# Nanobody variants against a TrmB N-terminal domain-containing protein

The target was the transcription regulator TrmB N-terminal domain-containing protein from Bacillota.

Target sequence: METEKDVSLNRLEFMILDTLNYGKCLDQYHSMTITELMEQNEGAALGIRGTVYRKLKKLVKAGYIAKGCIDNHADTFYLLNKGVAVVKGEEK

Starting nanobody (numbered sequentially, not by an antibody scheme): EVQLVESGGGLVQPGRSLTLSCAASGFPVSINRSGWYRQAPGKQRELVALILFDNPDYADSVKGRFTISRDNAKNSIYLQMNSLRPEDTALYYCAKLEHIFSDDRLRIEWYWGQGTQVTVSS

The predicted pose of the binder on its target:
Amino acid sequence: METEKDVSLNRLEFMILDTLNYGKCLDQYHSMTITELMEQNEGAALGIRGTVYRKLKKLVKAGYIAKGCIDNHADTFYLLNKGVAVVKGEEK
Amino acid sequence: EVQLVESGGGLVQPGRSLTLSCAASGFPVSINRSGWYRQAPGKQRELVALILFDNPDYADSVKGRFTISRDNAKNSIYLQMNSLRPEDTALYYCAKLEHIFSDDRLRIEWYWGQGTQVTVSS
């Protein structure tokens, strides 16, 4: 038995969401910087920093993630419910 | 080709424990995101637990009470359910979750077993 859901995301965008979920980054106080995201994936899996930052901005605008508390002058990011649903496989 | 067969459900009293098993074929559980969902009567199917490699992920409602695990040699996935409550009553499905990428599109696919009934009642 199979079901499916189409989402307008590419592999890099999904990997960002998956990394935030792994780190339990689910509110403004539990969030990651770009550096932390890249370190979790050994950098190579996410590509270069500039591209990762552009994808983070896109994911914020699309409502999958939000900016959290600033960490030493760096933006941080955490999952919103829309992002959680994609990663954890919630049907709705 | 993908097959998931659940077992271990039954009727138990509140506060008791059950272990669900899922025998998987057509894919290795060791490298695939898979686990357990449940559906109570009149409710939508909801995530219970998923595991990928050694990284489990739980619904808030079961954290601390349920433990997901796998046995790579038997290609099987287990759900240890402790401190069962009447609200845990549901049909429990083993599932494989797959994320399929094409350009700027992601298709999320779920492959389901037939389910095993868990009833928690006095």

All structures and binding effects here were predicted by computation and should not be taken as experimental results.

## 1. Glu109Lys

With Glu109Lys in the binder's CDR3, predicted binding rose sharply. The glutamate had sat near the target's Glu4, putting two negative charges together, whereas lysine lay against the target's Glu2 and formed a salt bridge with it. Trading repulsion for attraction beside this acidic strand probably explained the gain. This mutant became the parent sequence.

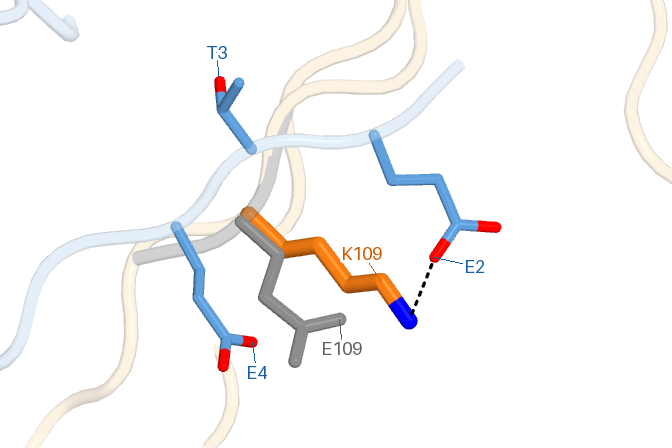
Glu109Lys, with the old side chain in gray, the new one in orange, and target residues Glu2, Thr3 and Glu4 in blue. The close-ups each come from a single predicted structure, whose polar contacts are dashed; the text follows the consensus of the predictions, so the two can differ.

## 2. Trp110Glu

In the modelled complex, the Trp110Glu mutant bound far less favorably than the parent sequence. This CDR3 tryptophan had paired backbones with the target's Thr3, hydrogen-bonded to its Gly89 backbone, and contacted its Glu4, Lys5 and Gly89 through Glu91. The mutant could not be placed reliably, but a smaller, negative side chain presumably suited these acidic surroundings poorly.

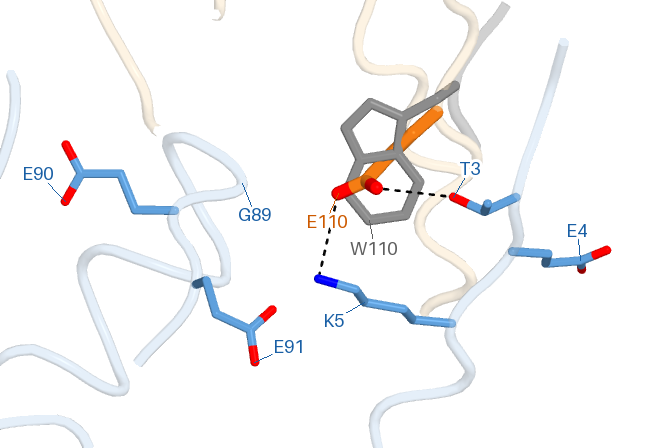
Trp110Glu among target residues Thr3 to Lys5 and Gly89 to Glu91.

## 3. Ile108Lys

Once Ile108Lys was made, the binder was expected to grip far more loosely than the parent sequence. Ile108, also in CDR3, had paired backbones with the target's Lys5 and rested against its Val7 and Val86. No dependable structure emerged, although putting a charge between two valines was a likely cost.

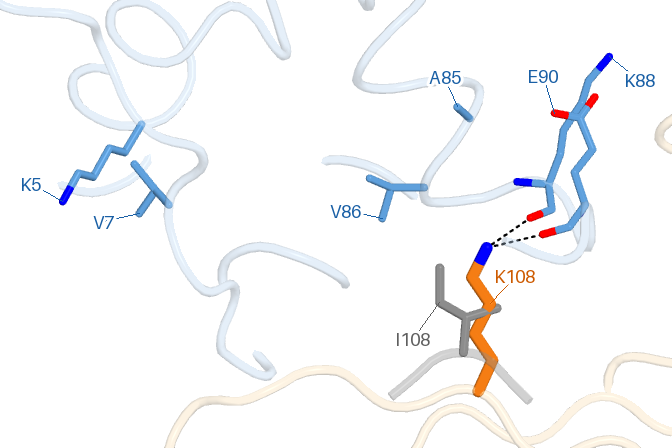
Ile108Lys near target residues Lys5, Val7 and Val86.

## 4. Asp104Asn

The Asp104Asn mutant was predicted to bind about as well as the parent sequence. The CDR3 aspartate had only grazed the target's Ser8, Leu9 and Asn10, and asparagine still brushed the last two. Its charge seemed to matter little, and the change was not kept.

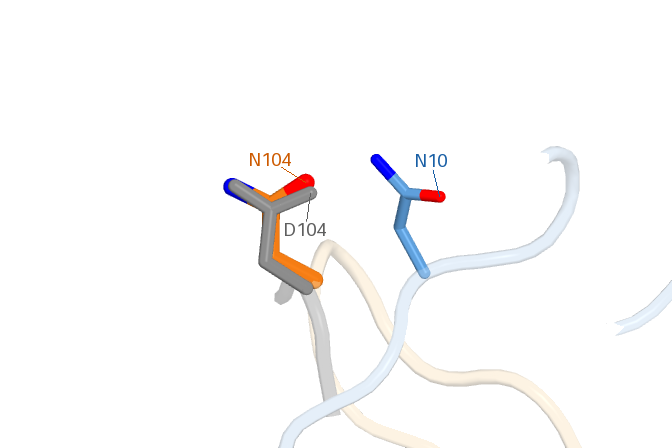
Asp104Asn beside the target's Asn10.

## 5. Phe101Tyr

Set against the parent sequence, Phe101Tyr showed far inferior computed binding. Both rings at this CDR3 position lay against the target's Asn10, Arg11 and Phe14. Elsewhere, the binder's Asp57 gained a salt bridge to target Lys24, while its Gln44 and Trp110 lost contact with target Lys92 and Glu90, respectively. These shifts did not clearly explain so large a drop; the added hydroxyl may have been hard to accommodate.

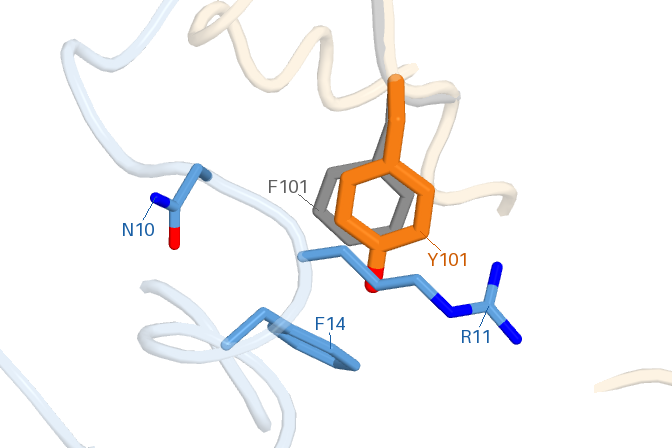
Phe101Tyr with target residues Asn10, Arg11 and Phe14.

## 6. His99Ile

When His99Ile was tried, binding held steady in the model. Isoleucine preserved this CDR3 position's contact with the target's Phe14 but could not hydrogen-bond to its Val86 backbone as histidine had. The binder's Leu97 also lost contact with target Gly89. Neither loss seemed costly, and the parent sequence stayed.

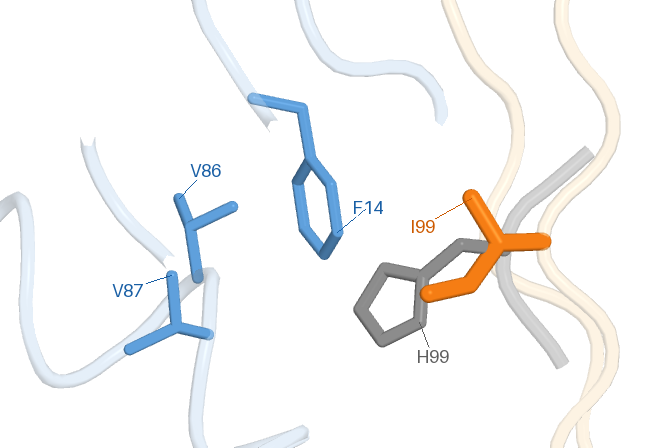
His99Ile near target residues Phe14, Val86 and Val87.

## 7. His99Trp

In the computed complex, His99Trp bound about as favorably as the parent sequence. Tryptophan, which also has a ring NH, kept both the contact with target Phe14 and the hydrogen bond to the target's Val86 backbone. The extra bulk apparently fitted without adding anything, so histidine remained.

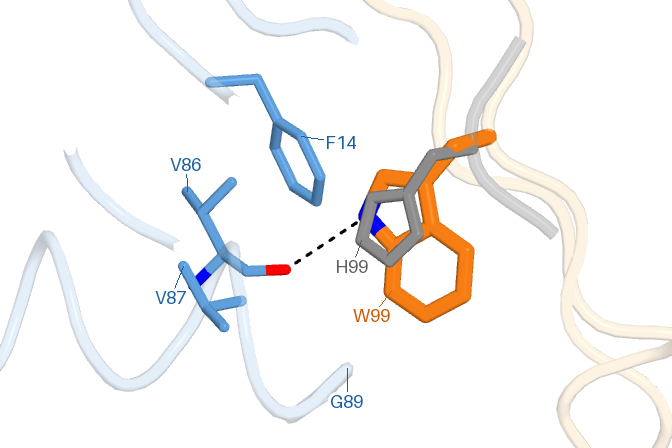
His99Trp with target residues Phe14, Val86, Val87 and Gly89.

## 8. Phe53Gly

With Phe53Gly in place, the binder's predicted grip was about as tight as before. Neither residue at this CDR2 position touched the target consistently, which probably explained why a whole ring was dispensable. The change was not carried forward.

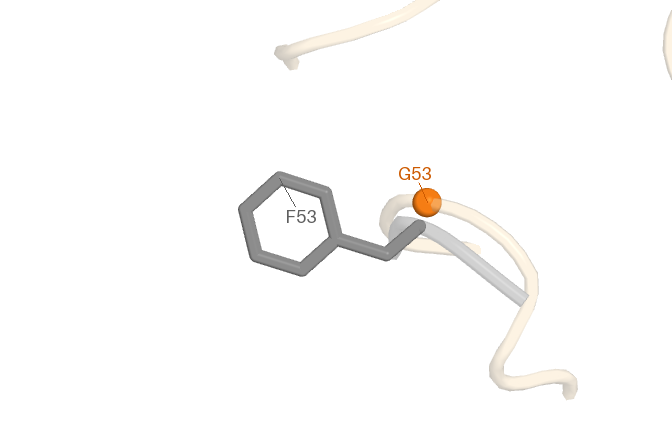
Phe53Gly, with no target residue close enough to draw.

## 9. Asn55Ile

The Asn55Ile mutant was expected to bind much like the parent sequence. Polar and hydrophobic side chains alike only skimmed the target's Tyr22 from CDR2, suggesting too little contact for the difference to count. Asparagine stayed.

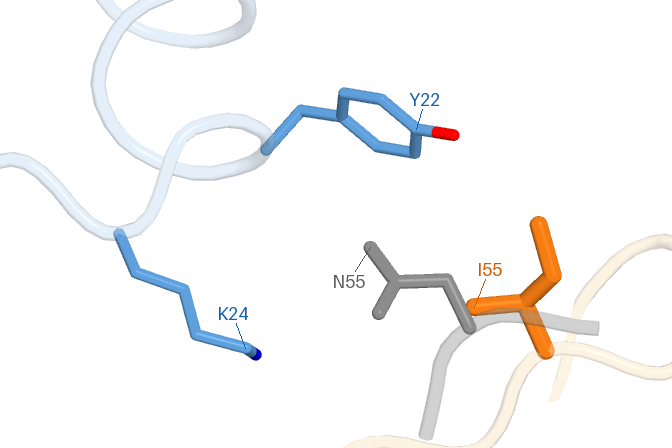
Asn55Ile near target residues Tyr22 and Lys24.

## 10. Arg107Glu

Compared with the parent sequence, Arg107Glu gave inferior predicted binding. The CDR3 arginine had formed salt bridges with the target's Glu4 and Asp6. Glutamate still touched Glu4 but brought a like charge close to both. Several contacts shifted elsewhere too, yet turning attraction into repulsion was the simplest explanation.

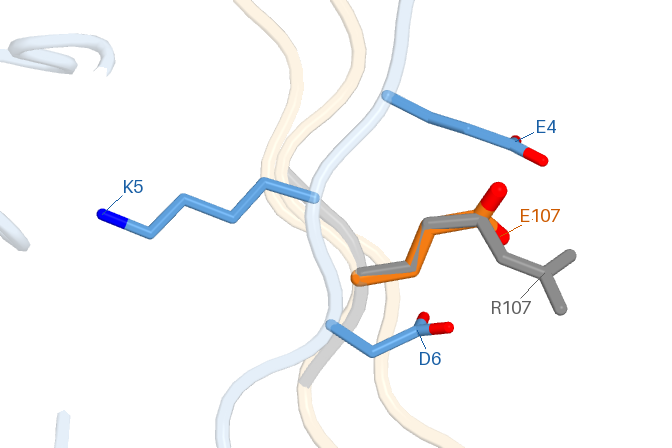
Arg107Glu beside target residues Glu4, Lys5 and Asp6.

## 11. Trp110Tyr

With Trp110Tyr, modelled binding fell steeply. Tryptophan had spanned the target's N-terminal strand and its C-terminal loop at Gly89 through Glu91. Tyrosine's single ring may have been too small for that role, but the mutant's placement was too uncertain to show which contacts survived.

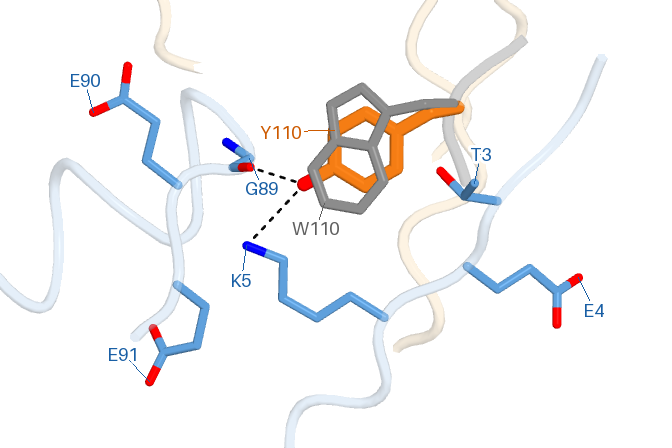
Trp110Tyr with target residues Thr3 to Lys5 and Gly89 to Glu91.

## 12. Ser34Val

In the modelled complex, Ser34Val bound more favorably than the parent sequence. Neither residue at this CDR1 position made lasting contact with the target, so the effect was presumably indirect, perhaps through valine filling space within the nanobody fold.

Elsewhere, the binder's Tyr37 gained a hydrogen bond to the backbone of target Lys88, and its Leu97 came against that same lysine. Its Asp57 switched salt-bridge partners from target Lys88 to Lys24, while its Gln44 and Trp110 lost contact with target Lys92 and Glu90. Similar shifts had accompanied unfavorable changes, so they did not settle the cause. Ser34Val joined Glu109Lys in the parent sequence.

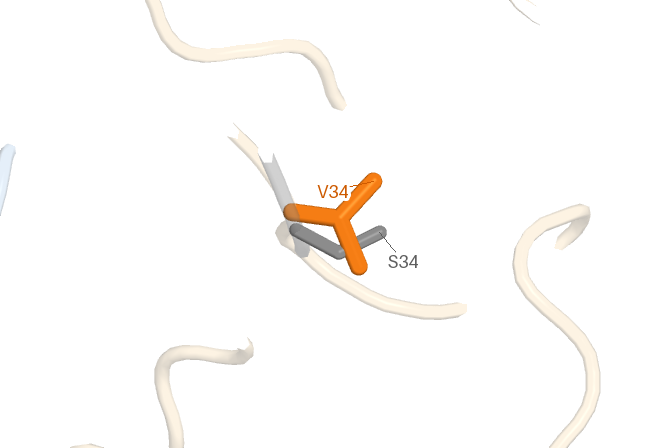
Ser34Val, with no target residue near enough to appear.

## 13. Asn55Tyr and Arg107Pro

Once Asn55Tyr and Arg107Pro were made, the binder was predicted to grip far more loosely than the parent sequence. Asn55 had rested against target Tyr22, and Arg107 had formed salt bridges with target Glu4 and Asp6. The mutant gave no trustworthy bound arrangement. Proline removed the charge and could have distorted the CDR3 strand that paired with the target, but neither change was tested alone.

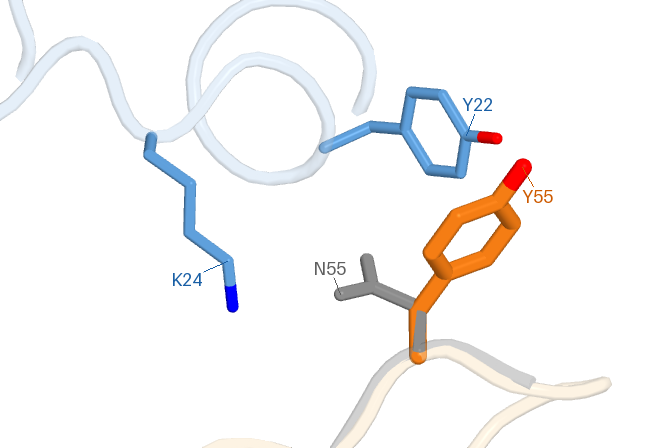
Asn55Tyr near target residues Tyr22 and Lys24, with the mutant superimposed on the earlier design's pose.

## 14. Leu97Glu

The Leu97Glu mutant was expected to bind far less avidly than the parent sequence. Leucine, at the start of CDR3, had nestled against the target's Lys88 and Gly89. The new contacts could not be established, but burying a carboxylate there plausibly cost more than the nearby lysine could repay.

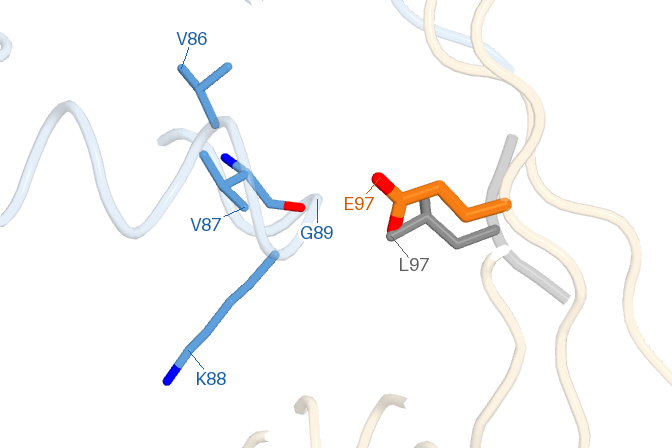
Leu97Glu beside target residues Val86 to Gly89.

## 15. Asp57Gln and Arg107Asn

Set against the parent sequence, the mutant carrying Asp57Gln and Arg107Asn was inferior in computed binding. In CDR2, glutamine still hydrogen-bonded to target Asn21, now to its backbone as well, and touched target Lys88, but the salt bridge to target Lys24 was gone. In CDR3, asparagine replaced the salt bridges to target Glu4 and Asp6 with hydrogen bonds, while the binder's Arg105 picked up a bridge to that aspartate. Neutral hydrogen bonds seemed a poor substitute for charge pairs, though the loss could not be assigned to either change.

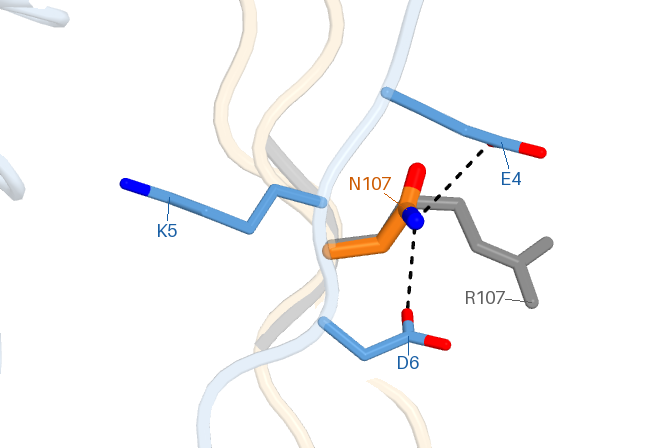
Arg107Asn with target residues Glu4, Lys5 and Asp6.

## 16. Phe53Gly

Phe53Gly was tried again, now alongside Ser34Val, and predicted binding held steady. As before, neither phenylalanine nor glycine engaged the target consistently, and the parent sequence was unchanged.

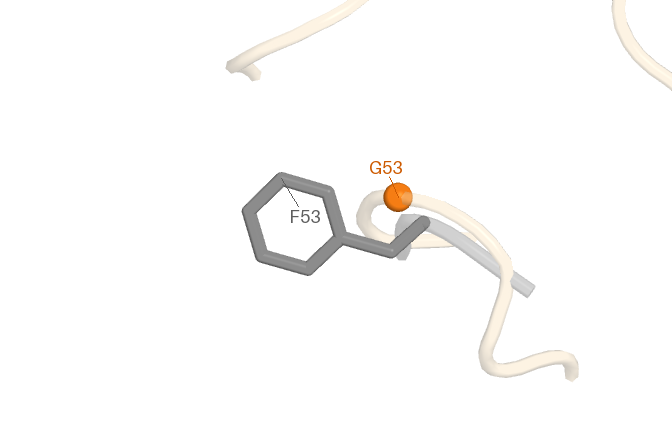
Phe53Gly, with no target residue within drawing range.

## 17. Trp110Tyr

Modelled on the parent sequence containing Val34, Trp110Tyr bound less favorably. This time the contacts could be read. Tyrosine kept the backbone pairing with target Thr3, and still touched and hydrogen-bonded to target Gly89, but lost the contacts with target Glu4, Lys5 and Glu91. Because the hydrogen bonds survived, tryptophan's broader surface looked like the important feature.

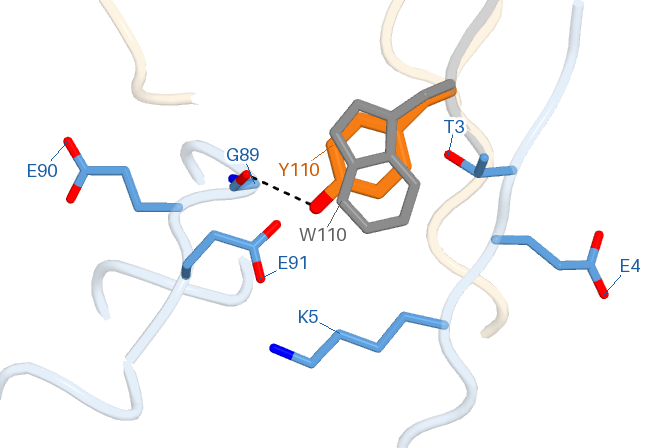
Trp110Tyr near target residues including Thr3, Glu4, Lys5, Gly89 and Glu91.

## 18. Glu98Asp and Ser102Val

With Glu98Asp and Ser102Val made together, the binder was expected to grip more tightly than the parent sequence. Neither CDR3 position contacted the target steadily before or after. Nearby, the binder's His99 gained a hydrogen bond to the backbone of target Val87, and its Asp104 settled against target Asn10. Its Asp57 also regained the salt bridge to target Lys88, while its Lys109 lost contact with target Glu4. The pair may have adjusted the loop's shape, but their contributions could not be separated. Both entered the parent sequence.

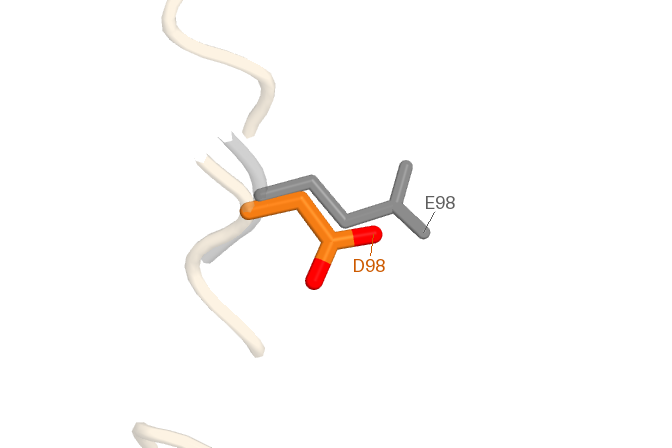
Glu98Asp, with no target residue close enough to show.

## 19. Trp110Tyr

On this updated parent sequence, Trp110Tyr was predicted to bind less avidly. Tyrosine retained the hydrogen bonds to target Thr3 and Gly89 and lay against both, as well as target Glu91, but lacked tryptophan's contacts with target Glu4 and Lys5. Salt bridges from the binder's Arg45 and Asp57 to target Glu91 and Lys88 also disappeared, as did a hydrogen bond from its Asp104 to the target's Arg11 backbone. The smaller ring again seemed unable to fill the site.

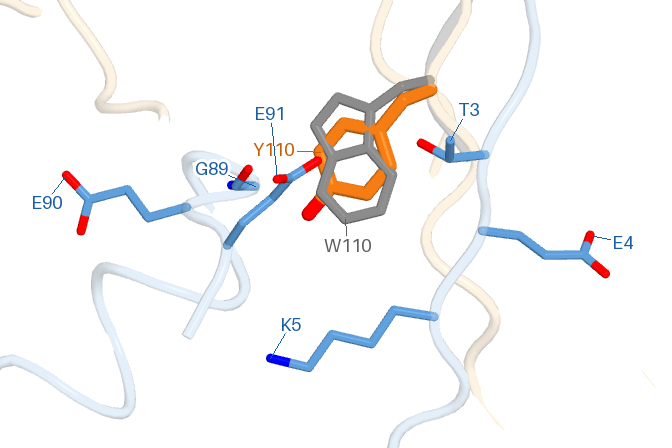
Trp110Tyr amid target residues Thr3 to Lys5 and Gly89 to Glu91.

## The best design and what the predictions favored

The best design carried Ser34Val, Glu98Asp, Ser102Val and Glu109Lys. It was predicted to bind far better than the starting nanobody, with a confidently modelled interface.

Final sequence: EVQLVESGGGLVQPGRSLTLSCAASGFPVSINRVGWYRQAPGKQRELVALILFDNPDYADSVKGRFTISRDNAKNSIYLQMNSLRPEDTALYYCAKLDHIFVDDRLRIKWYWGQGTQVTVSS

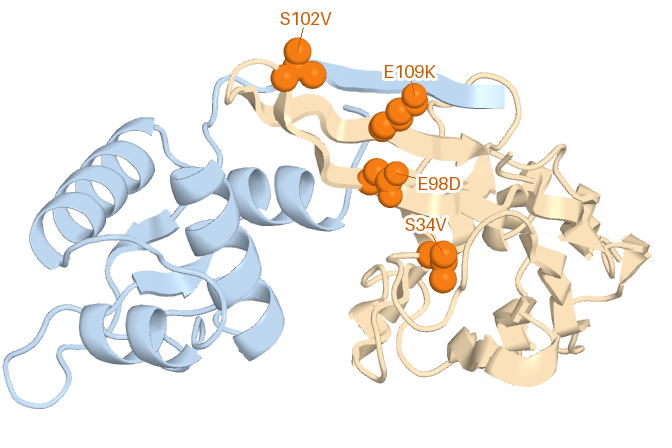
The whole final complex, with the target in pale blue, the binder in pale orange, and side chains that differ from the start as orange spheres.

The predictions favored a CDR3 running along the target's N-terminal strand, paired through the backbones of binder Leu106, Ile108 and Trp110 and continuing into framework Trp112. They preferred positive side chains at binder positions 107 and 109, facing the target's Glu2, Glu4 and Asp6. They also favored the binder's hydrophobic Ile108 against target Val7 and Val86, its Leu97 against target Lys88 and Gly89, and its Phe101 against target Phe14, with Trp110 spanning both ends of the target chain. Around these, the binder's Arg33 formed a salt bridge with target Asp18, its Arg45 with target Glu91, and its Asp57 with target Lys24 and Lys88.

Binder positions 53, 55, 99 and 104 tolerated the single changes tried. Positions without direct contact also mattered, since Val34 and the Asp98 and Val102 pair improved predicted binding. The predictions argued against glutamate at 97, 107, 109 or 110, lysine at 108, tyrosine at 101 or 110, and, less certainly, proline within the paired strand.